Substitutions in an antibody Fv against a DUF2922 protein

The target is a DUF2922 domain-containing protein from Dethiosulfovibrio.

Target sequence: MKTVKMTFGRSDGTKKSISLKHAKETLTETEVRTAMQSVIDNGAVLPAVTTIVEAELIDRTVEEIITQ

Starting binder, with its heavy chain (HC) and light chain (LC) each numbered sequentially: VH: QVQLQESGPGLVKPSETLSLTCTVSGGSISNFIDWWGWIRQPPGKGLEWIGSIAYTGTTYYNPSLKSRVTISVDTSKNQFSLKMNSMTAADTAVYYCARLVLGFEDEDEGFYQYMFAYWGQGTLVTVSS VL: QSALTQPPSVSGAPGQRVAISCTGSSANIGAGYSVHWYQQLPRTAPKLLIYGGSERPSGVPDRFSGSQSGTSASLVITGLQPEDEADYFCQSRDSNRRSYVFGTGTKVTVL

In silico complex, binder last:
């Protein structure tokens, strides 16, 4: 399972991160920037996010050492 | 300026299949963070979520309707659709399509909840012989 | 998957305060899921009014406020105005995967 973590900036210099599970196996920079820009444009996040800071595609695997 | 418009027949006979299409304009359906949903409202009653779809084709359905509902997406036409089998008089309702946008709270688990931010005008579907 | 419970109607004179309750269970509001509110003017589609329990989208007046605690939420309208006469619905997520539940709806009448 992959997670995309998207980090936005606010006009006051603070940041907000949003993480989505079930991200596609691969994401292009264009796809990610388009999605992040739509979050900014929709204005549903308050206090308002105004800039794109970064995004990470996180792939986490777990090996159970002790099984029940 | 995303706009949604429902289309399909306003009258369906009992036991037949409802087929509705939602056309999205002013924006692309192919955004990986958005979900697209169908909601219905029987006359004088409340809202009931039917199901939602991502542009990849991944779907979630209201468990009470899942056995007779299929939602699909056609990214080339910027549309998504609803089929509901075995219609009865109880299914008479206004059917809305909606864009579900990412809403969130500051949560320690990162649980984000989608909200029904953009709605179509709705289309009345009457089930009558 | 029952609906969230709301009073069928509330009323107030212009300028007054009305409150609309939204009661859920441990499977939805009580699981920590946020409550969203929608305003539905006569013969129109619902419109998002409050999200995340208490946040207002751009363009929603500050006389609308939301809160939630435990298994319940509340929408408060202060300075009630004639254009506030509408149906109001709460909505949350249920513990089922991506299951959404709406409230039964409350008609606000401005006297």
């Amino acid at each position: 399972m992959k997670t995309v973590k998207m980090t936005f900036g606010r006009s006051d210099g603070t940041k907000k991160s949003i993480s989505l599970k079930h991200a596609k196996e691969t994401l292009t920079e264009t796809e990610v920037r388009t999605a992040m820009q739509s979050v900014i444009d929709n204005g549903a996040v308050l206090p308002a996010v105004t800039t794109i800071v970064e995004a990470e595609l996180i792939d986490r695997t777990v090996e159970e050492i002790i099984t029940q | 300026q995303v706009q949604l418009q429902e289309s399909g027949p306003g009258l369906v006979k009992p036991s037949e299949t409802l087929s509705l299409t939602c056309t999205v304009s002013g924006g692309s359906i192919s955004n990986f963070i958005d979900w697209w949903g169908w909601i219905r409202q029987p006359p004088g009653k409340g809202l009931e979520w039917i199901g939602s779809i991502a542009y990849t084709g991944t779907t979630y359905y209201n468990p009470s309707l899942k056995s007779r509902v299929t939602i699909s997406v056609d990214t080339s036409k910027n549309q998504f659709s609803l089929k509901m089998n075995s219609m009865t008089a109880a299914d008479t309702a206004v059917y809305y399509c909606a864009r579900l946008v990412l809403g969130f709270e500051d949560e320690d688990e990162g649980f984000y909840q989608y909200m029904f931010a953009y709605w179509g005008q709705g289309t009345l579907v009457t089930v009558s012989s | 998957q029952s609906a969230l419970t709301q009073p069928p109607s509330v009323s107030g004179a212009p300028g007054q305060r009305v409150a609309i309750s939204c009661t859920g269970s441990s499977a939805n509001i009580g699981a920590g899921y946020s409550v969203h509110w929608y305003q539905q003017l006569p013969r129109t589609a619902p419109k998002l009014l409050i999200y995340g329990g208490s946040e207002r989208p751009s363009g929603v007046p500050d006389r609308f406020s939301g809160s939630q605690s435990g298994t319940s939420a509340s929408l408060v309208i202060t300075g009630l105005q004639p254009e506030d006469e509408a149906d109001y619905f709460c909505q949350s997520r249920d513990s089922n995967r991506r299951s959404y539940v709406f409230g039964t709806g409350t008609k606000v009448t401005v006297l």

Every structure and binding effect described here is computed, not measured.

Trial 1. Is HC R99T + LC Y51D predicted to enhance affinity, reduce it or leave it alone? Result: Reduce it, so the starting design remains the running best. HC loses a positive charge in CDR-H3, and an aromatic ring in the LC framework gives way to a small acid. Neither design has a reliably modelled position on the target, so contacts cannot explain the loss.

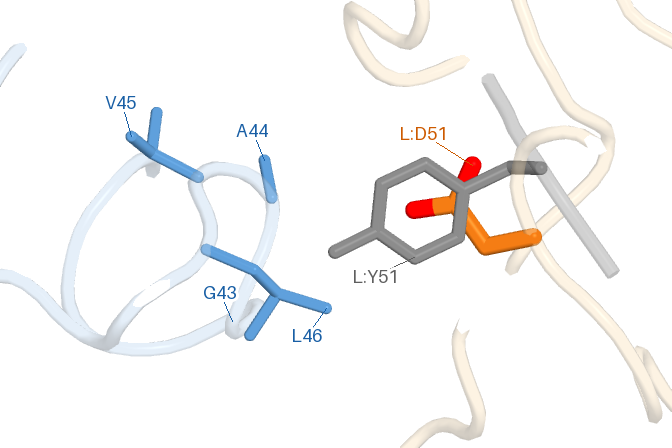
LC Y51D with target Gly43, Ala44, Val45 and Leu46, showing the old side chain in gray, the new one in orange and the target residues in blue. Each close-up shows one of several predicted models, with close polar atoms joined by dashes; some don't hold up in repeat predictions, and the text doesn't count them.

Trial 2. Tighter or looser predicted binding after HC F32V + HC T56K? Result: Looser. A large aromatic side chain in CDR-H1 shrinks to valine, and CDR-H2 gains a long, positively charged lysine. Either lost hydrophobic surface or added charge could be responsible, but the binding arrangement is uncertain before and after.

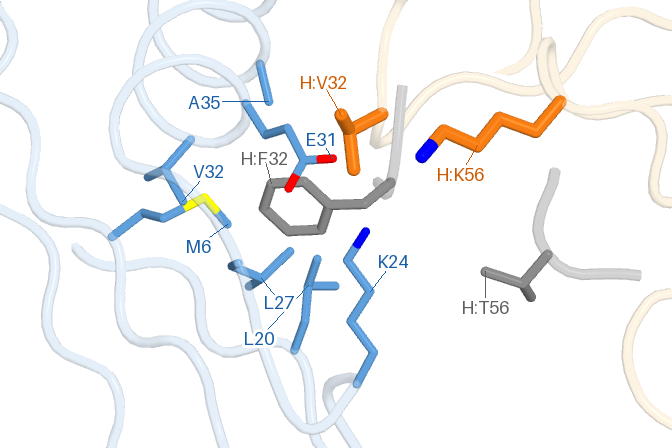
HC F32V + HC T56K with target Met6, Leu20, Leu27, Val32 and Ala35.

Trial 3. Should you prioritize HC M115R + LC R93Y when choosing binders to make? Result: No, deprioritize it; predicted binding falls. A nonpolar CDR-H3 residue becomes charged, while a charged CDR-L3 residue becomes aromatic. Arginine is generally costly to bury, though neither complex is defined well enough to show whether that matters here.

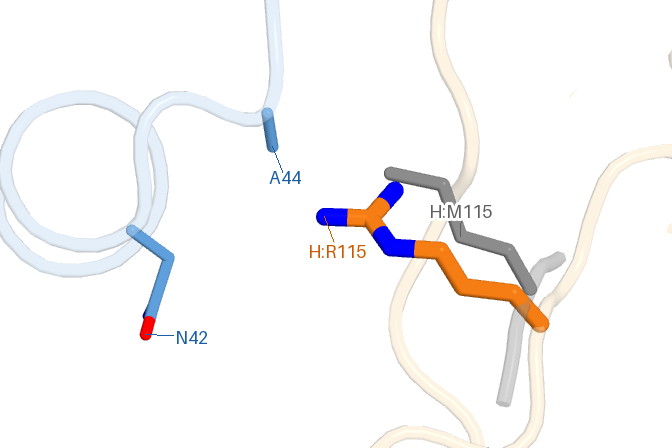
HC M115R with target Asn42 and Ala44.

Trial 4. Any binding benefit from HC D106I + HC Y112V? Result: No predicted benefit, and no real harm. An acid and a tyrosine in CDR-H3 both become branched hydrophobic residues. The binder still finds no convincing position on the target.

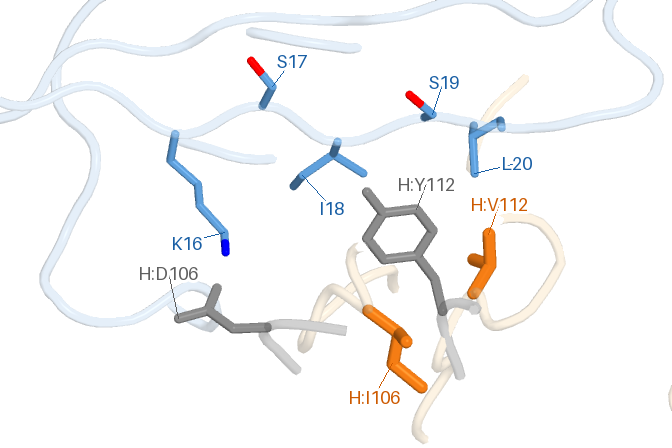
HC D106I + HC Y112V with the target stretch from Lys16 to Leu20.

Trial 5. How would you classify HC R99H + HC Y118N: affinity-enhancing, affinity-reducing or neutral? Result: About neutral in the prediction. Both CDR-H3 side chains become shorter while remaining able to form hydrogen bonds. Their earlier contacts are uncertain, and neither HC His99 nor HC Asn118 touches the target consistently.

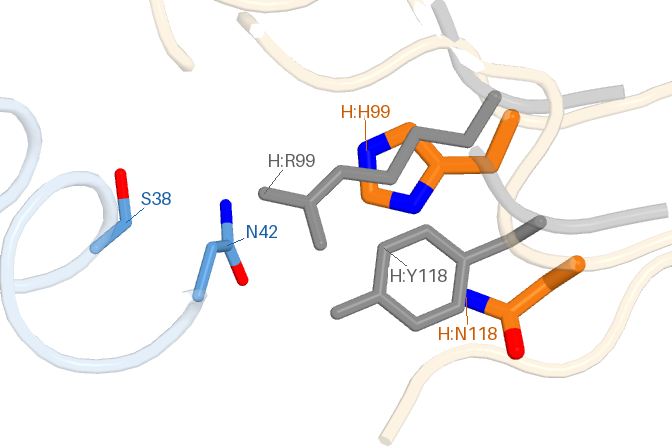
HC R99H + HC Y118N with target Ser38 and Asn42.

Trial 6. Does modelled binding tighten or loosen with HC G110A + HC Y118H? Result: Neither, really. In CDR-H3, alanine restricts the backbone more than glycine does, and histidine offers a smaller, more polar ring than tyrosine. Together they leave the binder's placement unresolved.

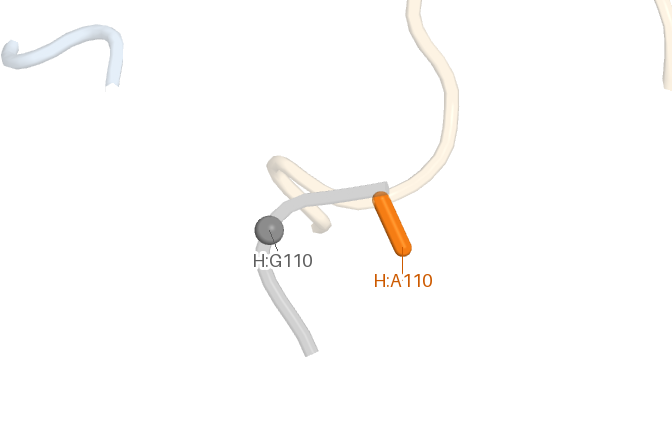
HC G110A, with no target residue near enough to draw.

Trial 7. Does HC I33V + HC A54Y deserve priority? Result: No particular reason; predicted binding is about unchanged. The CDR-H1 side chain loses one carbon, and CDR-H2 gains a large ring. There is still no dependable interface against which to judge either substitution.

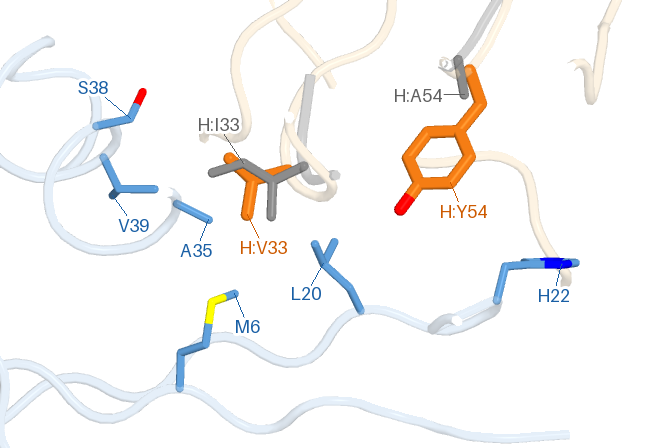
HC I33V + HC A54Y with target Met6, Leu20, His22, Ala35 and Val39.

Trial 8. Is anything gained from HC L102W + HC Y112L? Result: Nothing; the pair is a predicted liability. Aromatic bulk moves from one CDR-H3 position to another, and the tyrosine hydroxyl disappears. Side-chain shape may matter here, but no trustworthy contacts are available to test that idea.

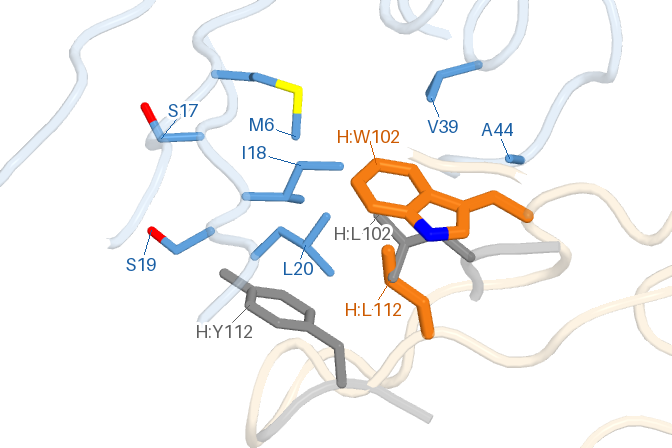
HC L102W + HC Y112L with target Met6, Ile18, Ser19, Leu20, Val39 and Ala44.

Trial 9. Is HC F32M + HC Y118N expected to raise affinity, lower it or be neutral? Result: Roughly neutral, with the complex still poorly defined. Methionine keeps a sizeable nonpolar side chain in CDR-H1, while CDR-H3 loses a ring. Methionine may replace HC Phe32 better than valine does, although the accompanying substitutions differ between this trial and trial 2.

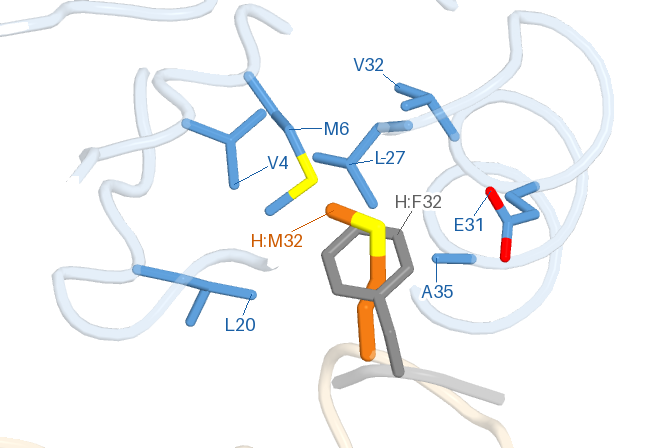
HC F32M with target Val4, Met6, Leu27, Val32 and Ala35.

Trial 10. A tighter or looser predicted hold after HC N31A + HC D106L? Result: Much the same. An amide in CDR-H1 and an acid in CDR-H3 both become nonpolar. As in trial 4, a pair that makes HC position 106 hydrophobic does not settle the binder on the target.

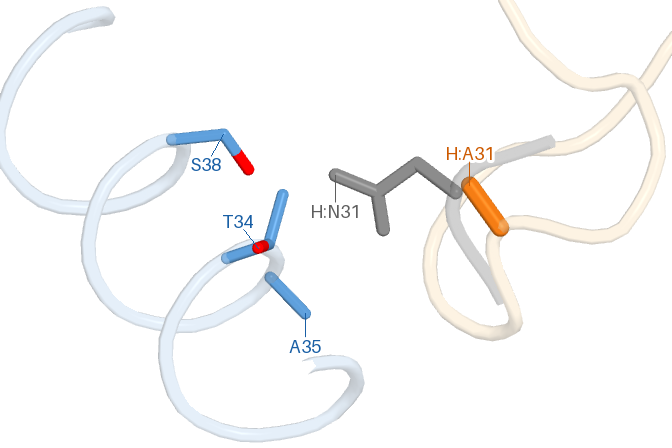
HC N31A with target Thr34, Ala35 and Ser38.

Trial 11. Should HC I33Y + HC Y118S move up your queue? Result: No, move it down; computed binding weakens, and the starting design is still the running best. CDR-H1 gains a bulky ring and CDR-H3 loses one. Crowding at the first position or lost surface at the second is plausible, but neither design gives reliable contacts.

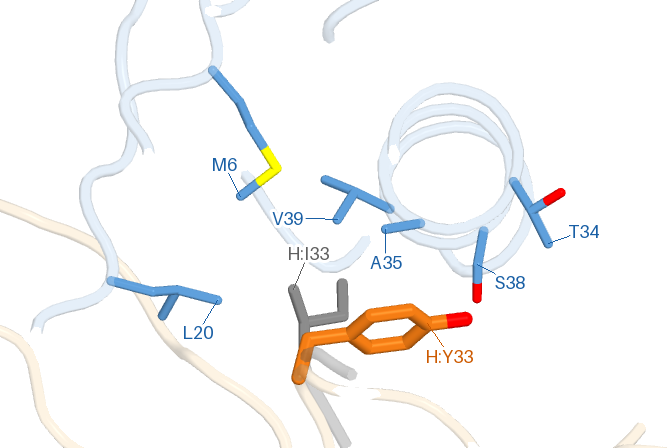
HC I33Y with target Met6, Leu20, Ala35 and Val39.

Trial 12. Does binding benefit from HC F104M + LC Y51F? Result: Yes, a predicted benefit, and this variant becomes the running best. The binder now has a defined position on the target. In CDR-H3, HC Met104 rests against target Lys16 and Val45, and its backbone hydrogen-bonds to the backbones of target Ala44 and Leu46. From the framework, LC Phe51 lies against the same Ala44 and Leu46. A flexible methionine and a ring without a hydroxyl plausibly suit this nonpolar target loop, but the trial cannot divide the credit between them.

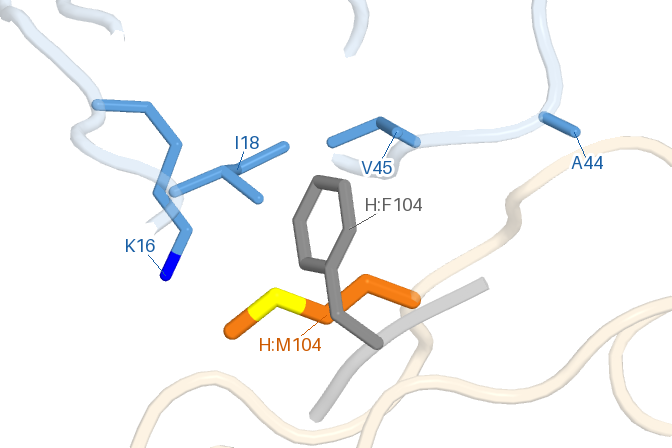
HC F104M with target Lys16, Ile18, Ala44 and Val45.

Trial 13. Would you call HC S30T + HC I33V affinity-enhancing, affinity-reducing or neutral? Result: Affinity-enhancing in the prediction, and both CDR-H1 substitutions join the running best. HC position 30 makes no lasting target contact as serine or threonine. HC Val33 meets the same hydrophobic patch as the isoleucine it replaces: target Met6 and Leu20 in strands, and Ala35 and Val39 in a helix. The unchanged contacts do not explain the gain. Valine may fit more comfortably, but HC I33V is also part of the neutral trial 7, so any advantage would depend on context.

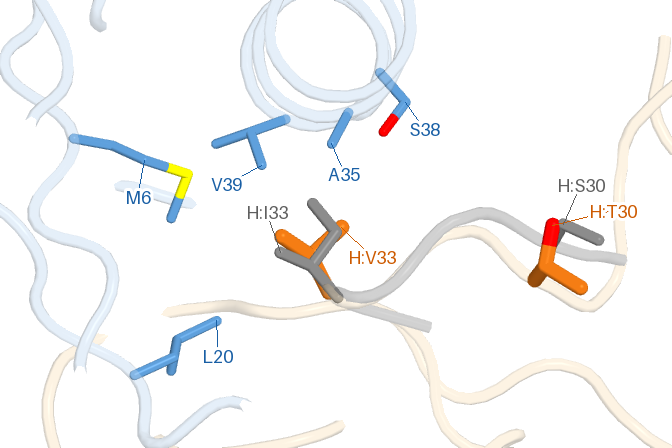
HC S30T + HC I33V with target Met6, Leu20, Ala35, Ser38 and Val39.

Trial 14. Is computed binding tighter or looser with HC A54Y + HC R99N? Result: Tighter, and both are carried into the running best. HC position 54, in CDR-H2, has no persistent target contact before or after. In CDR-H3, HC Arg99 only grazes target Ser38 and Asn42, and the shorter asparagine gives up that touch. HC Met104 also loses its backbone hydrogen bond to target Ala44. These losses do not account for the improvement, which may arise indirectly through the shape of the binder's loops.

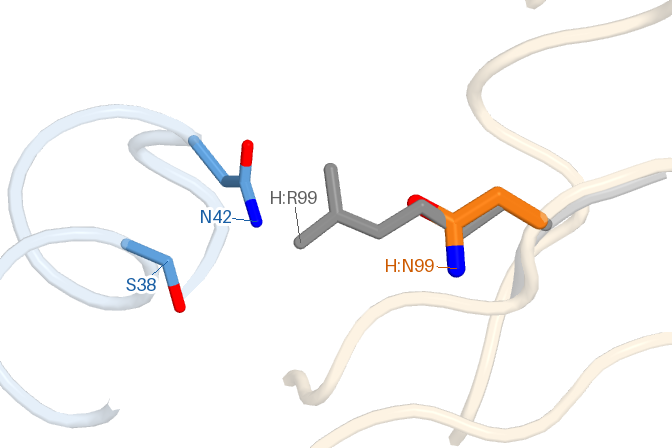
HC R99N with target Ser38 and Asn42.

Trial 15. Is HC T56S + LC F51Y one to prioritize? Result: No; predicted binding falls sharply, and the running best stands. HC position 56, in CDR-H2, has no regular target contact in either form. The restored LC Tyr51 still lies against target Ala44 and Leu46 and adds a hydrogen bond to the backbone of target Gly43, while the binder shifts on the target. The hydroxyl is the likelier cause, perhaps because accommodating it disturbs the wider fit, though it is not tested alone. An added hydrogen bond need not improve a design.

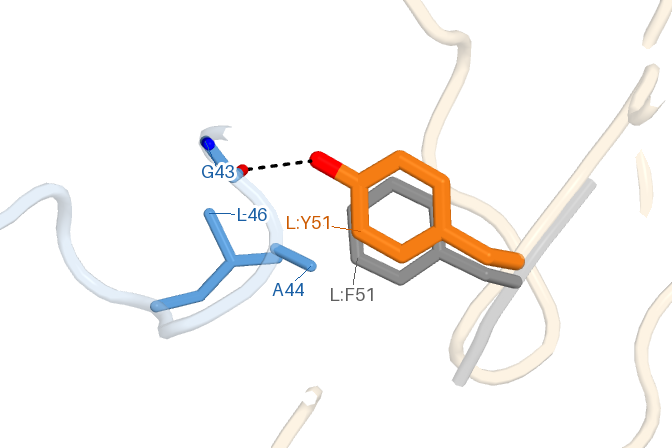
LC F51Y with target Gly43, Ala44 and Leu46.

Trial 16. Any advantage in HC M104F + LC Y100E? Result: None; it is a predicted liability and is set aside. In the running best, HC Met104 sits against target Val45 and Leu46. Phenylalanine keeps Val45 but trades Leu46 for target Lys16, suggesting that a rigid ring follows the nonpolar loop less well. LC position 100, in CDR-L3, makes no sustained target contact either way, but its new charge could contribute indirectly.

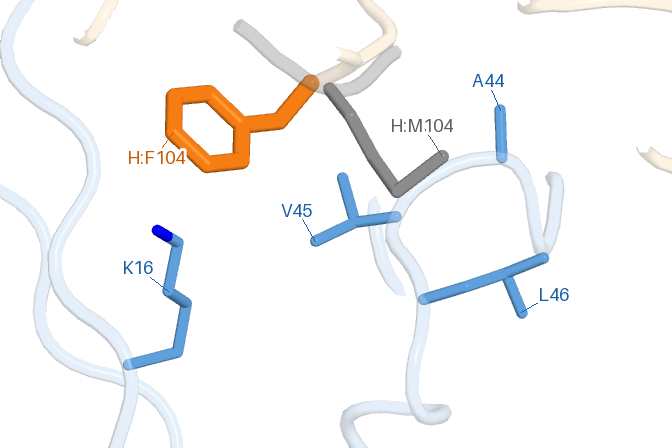
HC M104F with target Lys16, Ala44, Val45 and Leu46.

Trial 17. Does HC G103L + HC E105P enhance predicted affinity, reduce it or make no difference? Result: It reduces it, and neither substitution is kept. In CDR-H3, HC Gly103 only brushes target Ala44 and Val45, whereas leucine presses against target Leu46. Proline swaps the glutamate's faint contact with target Lys16 for a faint one with Leu46. HC Met104 gains contact with target Ile18 and backbone hydrogen bonds to target Ala44 and Leu46. However, HC Leu102 loses Ile18, and both HC Met115 and LC Phe51 lose Ala44. The bulkier, stiffer loop seems to gain locally at its neighbours' expense.

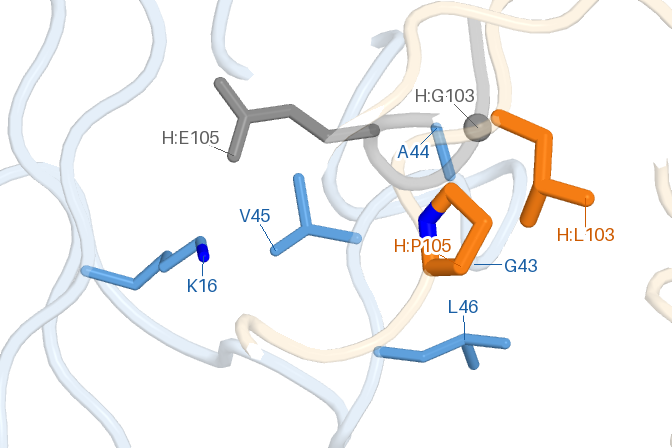
HC G103L + HC E105P with target Lys16 and the loop from Gly43 to Leu46.

The best design overall comes from trial 14 and carries HC S30T + HC I33V + HC A54Y + HC R99N + HC F104M + LC Y51F. It is predicted to be far better than the starting design, and its interface is modelled with confidence.

Final sequence: VH: QVQLQESGPGLVKPSETLSLTCTVSGGSITNFVDWWGWIRQPPGKGLEWIGSIYYTGTTYYNPSLKSRVTISVDTSKNQFSLKMNSMTAADTAVYYCANLVLGMEDEDEGFYQYMFAYWGQGTLVTVSS VL: QSALTQPPSVSGAPGQRVAISCTGSSANIGAGYSVHWYQQLPRTAPKLLIFGGSERPSGVPDRFSGSQSGTSASLVITGLQPEDEADYFCQSRDSNRRSYVFGTGTKVTVL

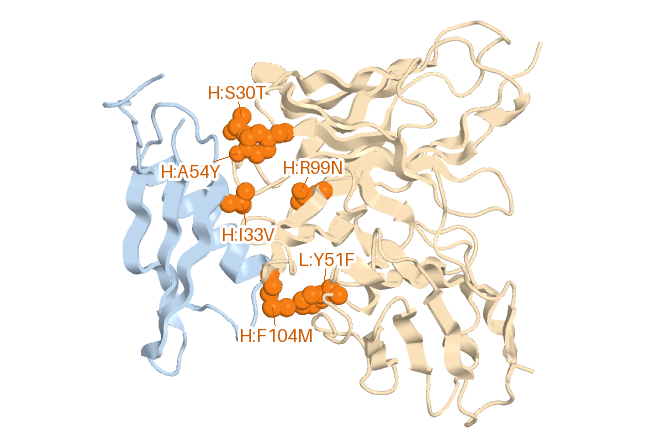
The whole final complex, with the target in pale blue, the binder in pale orange and the side chains that differ from the start as orange spheres.

The predictions favor a binder that covers two nonpolar areas of this target. The first lies across its strands and helix. There, HC Phe32 meets target Val4, Met6, Leu27, Val32 and Ala35, and HC Val33 meets target Met6, Leu20, Ala35 and Val39, suggesting a large hydrophobic side chain beside a compact one. HC Leu102 and HC Tyr112 extend this cover to target Ile18, with the tyrosine also reaching Leu20.

The second area is the target loop from Ala44 to Leu46. Here the predictions favor flexible HC Met104 against Val45 and Leu46, and hydroxyl-free LC Phe51 against Ala44 and Leu46. HC Met115 adds contact with Ala44, and LC Glu55 with Leu46.

Hydrogen bonds complete the modelled interface: HC Asn31 to target Ser38, HC Tyr112 to the backbone of target Ser19, and HC Tyr118 to target Asn42, which HC Val101 also touches. Whether these bonds are essential is unclear, since some pairs that replace those residues are neutral in the poorly placed starting design.

The predictions disfavor variants with tyrosine or aspartate at LC position 51, phenylalanine at HC position 104, or leucine and proline flanking HC Met104. More tentatively, they argue against shrinking HC Phe32 to valine, putting large rings at HC positions 33 or 102, or replacing HC Met115 with arginine. Because every substitution is tested with a partner, each preference at a single position remains an inference.